# Mutating a nanobody against small ubiquitin-related modifier

Target, small ubiquitin-related modifier (SUMO): MNNTSQRFQISSTASRIDTYHEKQEGVKTENNDHINLKVAGQDGSVVQFKIKRHTPLSKLMKAYCERQGLTIRQIRFRFDGQPINETDTPAQLEMEDEDTIDVFQQQTGGLY

Starting nanobody, numbered sequentially rather than by an antibody scheme: EVQLVESGGGLVQAGGSLRLSCVASGIISDDTLLAWYRQPPGNERDWVATIFEGTPYYADSVKGRFTVSRDNAKNTLYLQMNSLEPEDTATYYCWDDDRDIWGQGTLVTVSS

Computed backbone of the complex, before any changes:
Amino acid sequence: MNNTSQRFQISSTASRIDTYHEKQEGVKTENNDHINLKVAGQDGSVVQFKIKRHTPLSKLMKAYCERQGLTIRQIRFRFDGQPINETDTPAQLEMEDEDTIDVFQQQTGGLY
Amino acid sequence: EVQLVESGGGLVQAGGSLRLSCVASGIISDDTLLAWYRQPPGNERDWVATIFEGTPYYADSVKGRFTVSRDNAKNTLYLQMNSLEPEDTATYYCWDDDRDIWGQGTLVTVSS
């Protein structure tokens, strides 16, 4: 599918998916739990996403970028002050319903 | 494997409406991103709308005019397009993020 997909460096970021370390909780095989997460931009905007606790946050970040007309390289996502990695899930970061993800634009210098 | 087939495109006058369908040949999970993209003649493919875990998201250029929806019982994604403008002329594609697959596209031409 490579030649016809042209927008996602992030969707092909299979980087370190082998960091699979979820043996501890074998109970979460059927994920019915959704949480609502808020994504807050520096402009005061808030977009809510409903997401299952085991869904990779990269999907939420991609959906946000689609909506805002941005690429993942143009912005950074943080939870509780810490960067969110592409393979993190809400469960791994211990997110709860109505938690907030903060978005920071990677400003590319001003005009000269 | 799963395949996506779009239909519903055609020639329509400005101000008119069309409803596009994208039928999947297999089950698509609720946590995937299902999206409509469009490629205007001679231009790159642009994002139009996404449905993610039951919630729709839209490009600014189509807000208020287009509605994306999903019928899980029929494995079908819809795009209702109202108040069409000549700038909406494009081949419209359905996309499944998890499998990184696209449909064949359906051509929409909006005239005068």

None of these binders was made or tested, so every structure and binding effect here is a prediction.

## E53Q

The CDR2 mutation E53Q lowered predicted affinity relative to the starting design, the initial reference. The glutamate had hydrogen-bonded to SUMO's H34 and the backbone of K52 while resting against I51 and K52. Glutamine has a similar shape but no charge, so it may have lost some attraction to that lysine. The mutant had no reliable pose in which to check this.

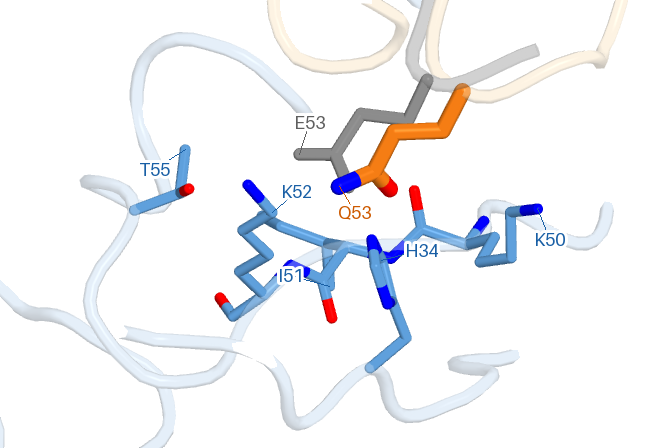
E53Q overlaid on the reference pose, with the old side chain in gray, the new one in orange and target residues, including H34, I51 and K52, in blue. In every panel, a dashed line is a polar contact in that particular model; the text goes by what most predictions agree on, which may be fewer bonds.

## F52W

Enlarging the neighboring CDR2 residue with F52W produced a mutant that underperformed in silico. The phenylalanine had sat against the target's I51, K59 and L60, where a strand meets a helix. Tryptophan may be too bulky for that space, although its placement remained uncertain.

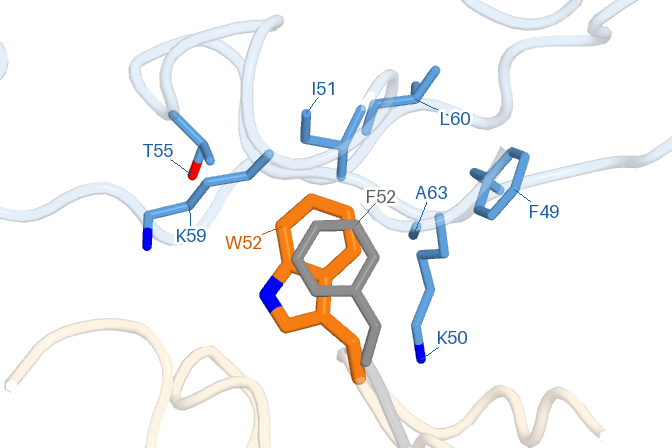
F52W overlaid on the reference pose, near target residues I51, K59 and L60.

## Y58D

Predicted affinity was also lower with Y58D in CDR2. The tyrosine had only grazed SUMO's R67, and the mutant could not be placed with confidence, so the contacts do not explain the loss.

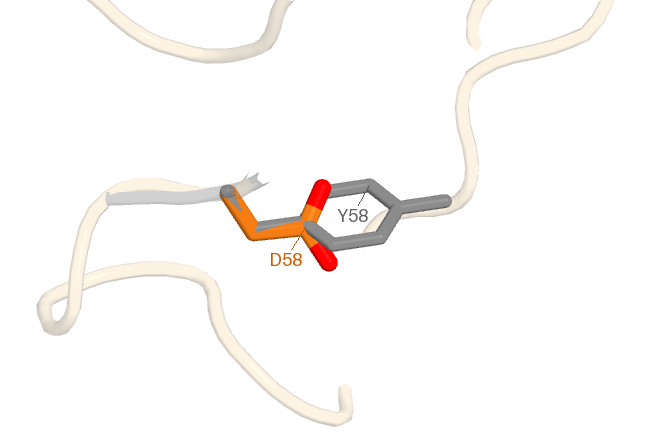
Y58D overlaid on the reference pose, with no target residue near enough to draw.

## E53Q, G54L and Y57L

Together, the CDR2 mutations E53Q, G54L and Y57L outperformed the starting design in silico, and this mutant became the reference.

Where glycine had made no steady contact, L54 lay against SUMO's H34 and K50 and formed a backbone-to-backbone hydrogen bond with K50. Q53 kept its contacts with the target's I51 and K52, but hydrogen-bonded to target T55 in place of H34. L57 touched SUMO's F49, as the tyrosine had, and also reached A63.

The pose shifted too. Binder D31 gained a salt bridge to target K52, binder T55 engaged target F49 and the K50 backbone, and binder W47 lost its hydrogen bond to target E66. No single mutation could be credited from this comparison, and E53Q alone had been unfavorable.

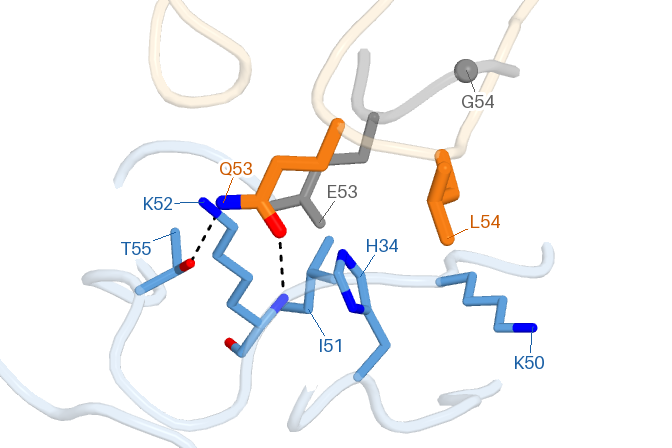
E53Q and G54L beside target residues H34, K50, I51, K52 and T55.

## F52T

With F52T, predicted affinity fell far below that of the new reference. The phenylalanine had been leaning on SUMO's I51, T55 and K59, and the mutant found no dependable pose. Threonine is probably too short and polar to cover that surface.

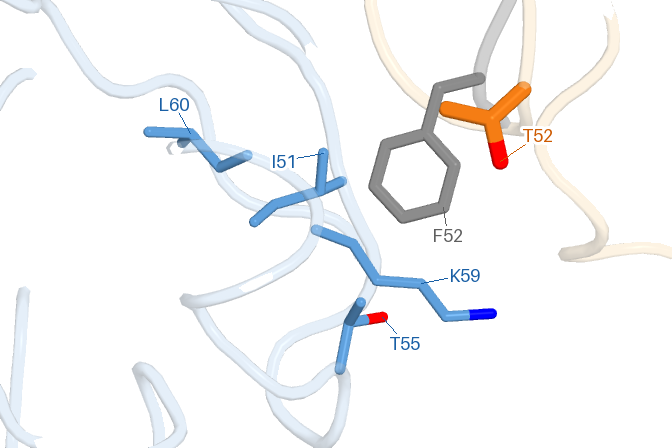
F52T overlaid on the reference pose, near target residues I51, T55, K59 and L60.

## T55Y

The T55Y mutation in the binder's CDR2 underperformed by a wide margin in silico. The threonine had nestled against target F49 and hydrogen-bonded to the backbone of K50. A large ring may not fit so close to the target's strand, though the mutant's pose was too uncertain to show it.

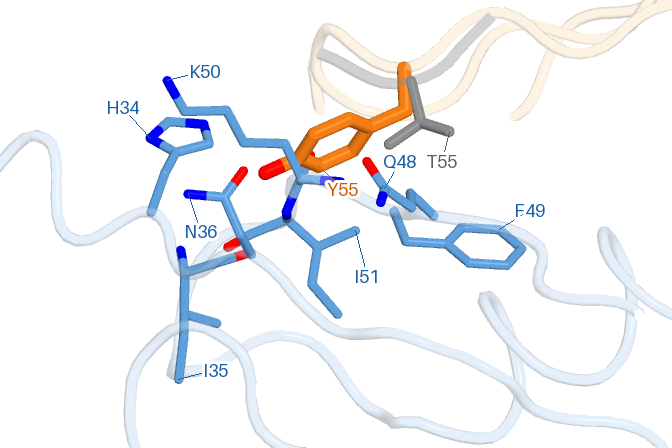
Binder mutation T55Y overlaid on the reference pose, near target residues Q48, F49 and K50.

## F52L

F52L gave much higher predicted affinity and was carried forward. Leucine kept the contacts with SUMO's I51 and K59 while giving up the one with target T55. In CDR1, D30 took over from D31 in the salt bridge to target K52. Binder D31 also lost a backbone hydrogen bond to target K59, and instead touched and hydrogen-bonded to target T55.

Set beside tryptophan and threonine, this result suggests that the space between strand and helix suits a medium-sized hydrophobic side chain. The CDR1 rearrangement may have contributed as well.

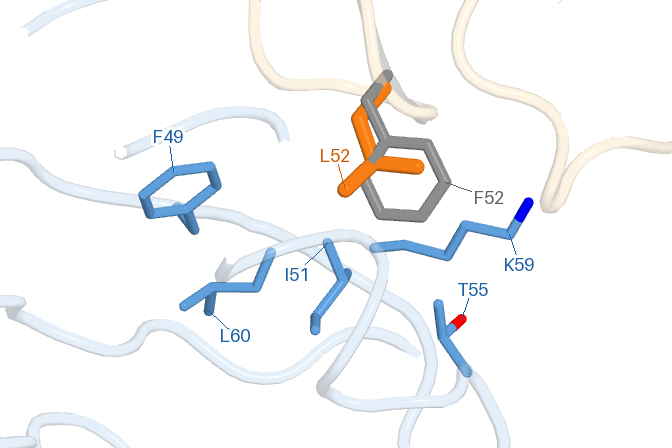
F52L among target residues F49, I51, T55, K59 and L60.

## L54D

Against the reference that now carried L52, L54D had lower predicted affinity. Leucine had covered both H34 and K50 of SUMO, whereas aspartate met only K50. A negative charge near a lysine apparently did not make up for the lost contact with the histidine ring.

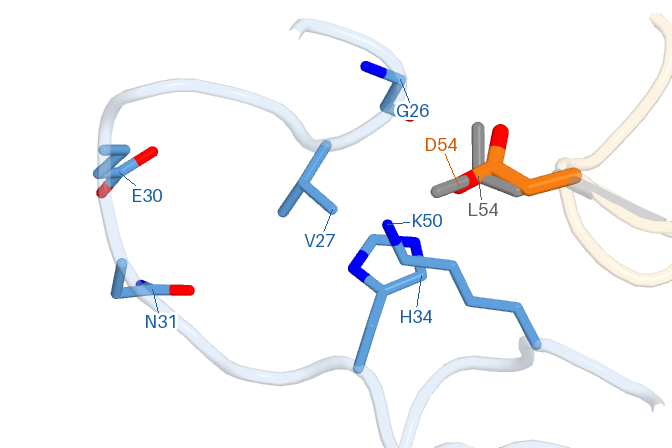
L54D with nearby target residues, including E30, H34 and K50.

## L54G

Restoring the original glycine with L54G lowered predicted affinity sharply. The contact with target H34 disappeared, and K50 was only brushed. This reversion isolated one part of the earlier triple mutant and showed that the leucine mattered in this background, probably by supplying nonpolar surface and perhaps by making the loop less flexible.

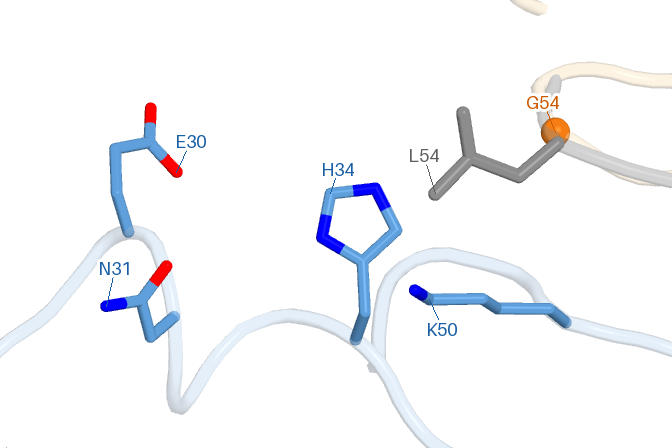
L54G near target residues E30, N31, H34 and K50.

## L57I

The L57I mutant underperformed the reference in silico. Leucine had spanned SUMO's F49 on the strand and A63 and R67 on the helix, but isoleucine held only the helix contacts. The pose shifted, and binder D31 came up against target P56. Branching closer to the backbone seems to have cost the side chain its fit against F49.

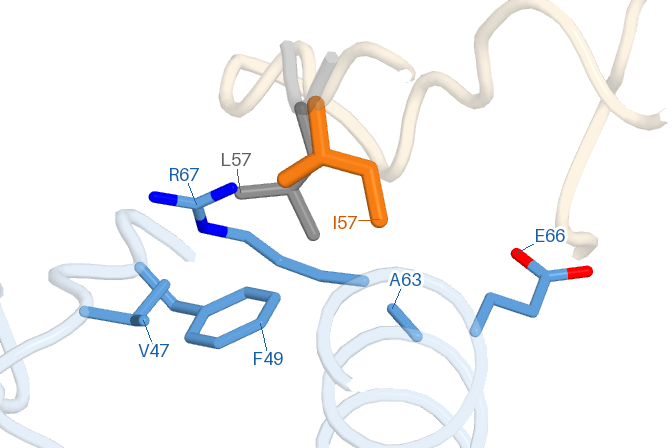
L57I with surrounding target residues, including F49, A63 and R67.

## T55A

Trimming the binder's threonine with T55A left predicted affinity far lower. Alanine still touched target F49 and also rested on K50, but the hydrogen bond to the K50 backbone was gone. That points to threonine's hydroxyl as an important part of the residue.

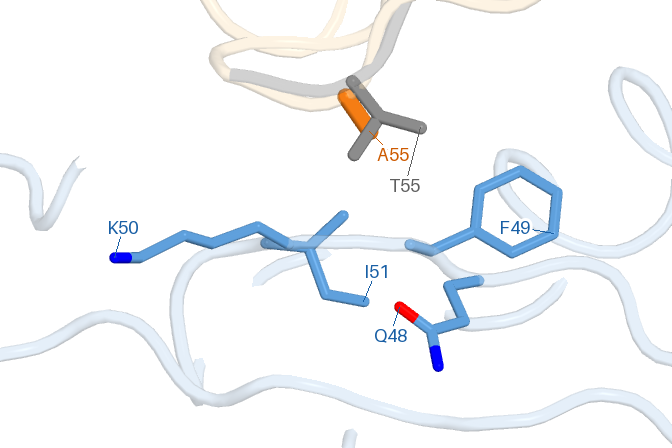
Binder mutation T55A beside target residues Q48, F49, K50 and I51.

## D30Y

In CDR1, D30Y raised predicted affinity and became part of the reference. The aspartate's salt bridge to SUMO's K52 gave way to a tyrosine that lay against both H34 and K52 and hydrogen-bonded to H34. Elsewhere, binder L52 picked up target F49, while binder D31 let go of target T55. A ring tipped with a hydroxyl can bury surface while keeping a polar contact, which plausibly outweighed the lost charge pair.

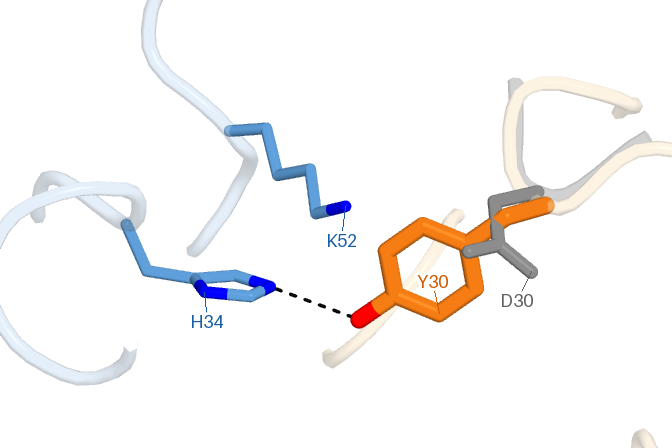
D30Y beside target residues H34 and K52.

## L54N

L54N greatly underperformed the Y30 reference in silico. In that reference, leucine rested on SUMO's H34 and K50 and shared a backbone hydrogen bond with K50. Asparagine only skimmed both residues and lost the bond, and the salt bridge from CDR3 residue D97 to target K59 also vanished. Since the two side chains are similar in size, leucine's nonpolar character is the likely difference.

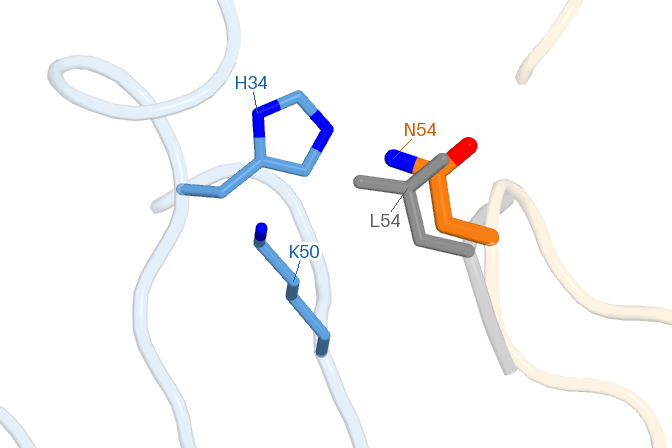
L54N beside target residues H34 and K50.

## L54D in the Y30 background

With Y30 in place, L54D again gave lower predicted affinity. Aspartate scarcely reached target K50, losing the H34 contact and the backbone hydrogen bond. Binder D31 gained links to target K52 and K59, and binder L52 reached target L60. However, the binder's Y37 lost its hydrogen bond to SUMO's E66, and D97 its salt bridge to SUMO's K59.

The penalty was milder than for asparagine, perhaps because a negative charge offers some compensation near the target's lysines.

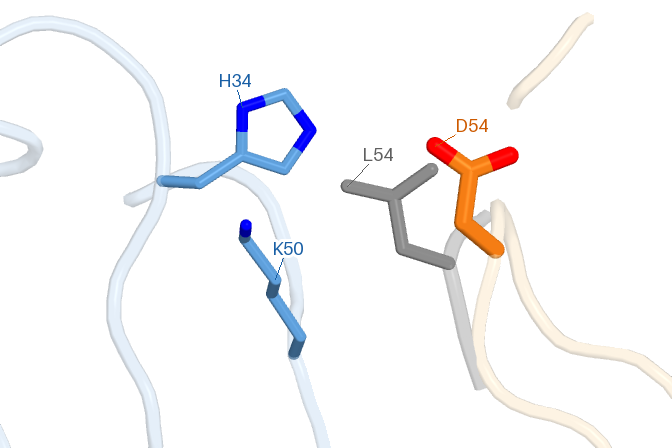
L54D beside target residues H34 and K50.

## Y30H, T55V and L57I

Combining Y30H, T55V and L57I sent predicted affinity far lower, and no trustworthy pose emerged. Valine lacks the hydroxyl available to bond with SUMO's K50 backbone, and histidine offers a smaller ring to target H34 and K52. Isoleucine had already lost target F49 when tried alone. Each is a plausible cost, but their shares cannot be separated.

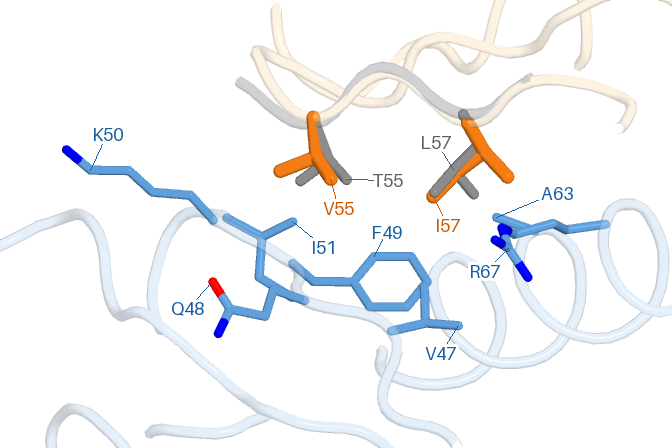
L57I and T55V overlaid on the reference pose, near target residues F49, K50, A63 and R67.

## L52R

The L52R mutant underperformed heavily in silico and had no well-defined pose. Leucine had been tucked against SUMO's F49, I51 and K59. Arginine would put a long, positively charged side chain into this largely nonpolar spot beside a lysine, probably a poor match in both shape and charge.

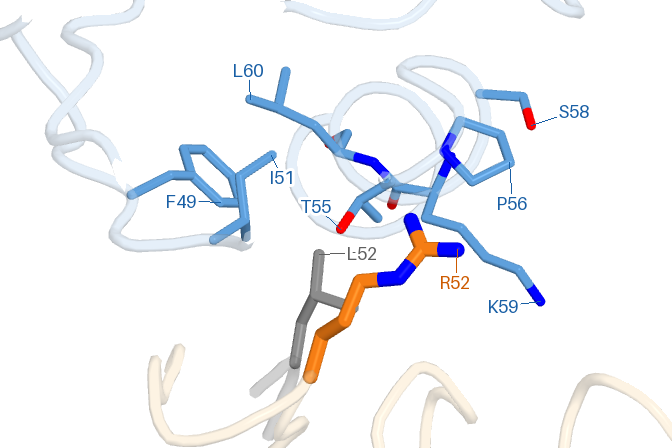
L52R overlaid on the reference pose, near target residues F49, I51 and K59.

## The final design: D30Y, F52L, E53Q, G54L and Y57L

The best design overall was the reference established by D30Y, which far outperformed the starting nanobody in silico and had a confidently predicted interface.

Final sequence: EVQLVESGGGLVQAGGSLRLSCVASGIISYDTLLAWYRQPPGNERDWVATILQLTPLYADSVKGRFTVSRDNAKNTLYLQMNSLEPEDTATYYCWDDDRDIWGQGTLVTVSS

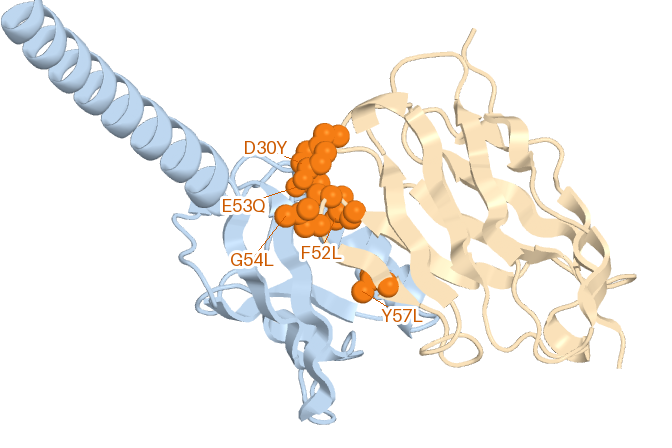
The whole final complex, with the target in pale blue, the binder in pale orange and side chains that differ from the start as orange spheres.

## What this target wants from a binder

The predictions favor a CDR2 that fits closely along SUMO's strand from F49 to K52 and the adjoining helix. Leucine was the best residue tried at three binder positions: 52 against target F49, I51 and K59; 54 against target H34 and K50; and 57 against target F49, A63 and R67. Binder position 55 favors threonine, with its hydrogen bond to the target backbone, and position 30 favors tyrosine over aspartate beside target H34 and K52. Q53 bonded to the target's K52 backbone and T55, but was never shown to help on its own.

Unmutated binder residues completed the modelled interface, though their importance was not probed. Y37, W47 and T50 hydrogen-bonded to SUMO's E66, L33 rested on its K62, and the acidic D97 and D98 met the lysines of its helix.

The predictions argue against very bulky, small polar or positively charged residues at binder position 52, and against glycine, aspartate or asparagine at 54. They also disfavor shrinking or enlarging the threonine at 55, isoleucine at 57 and aspartate at 58. Although this face of SUMO is rich in lysines, at positions 30 and 54 predicted affinity was higher with side chains that lay against them than with an opposing charge.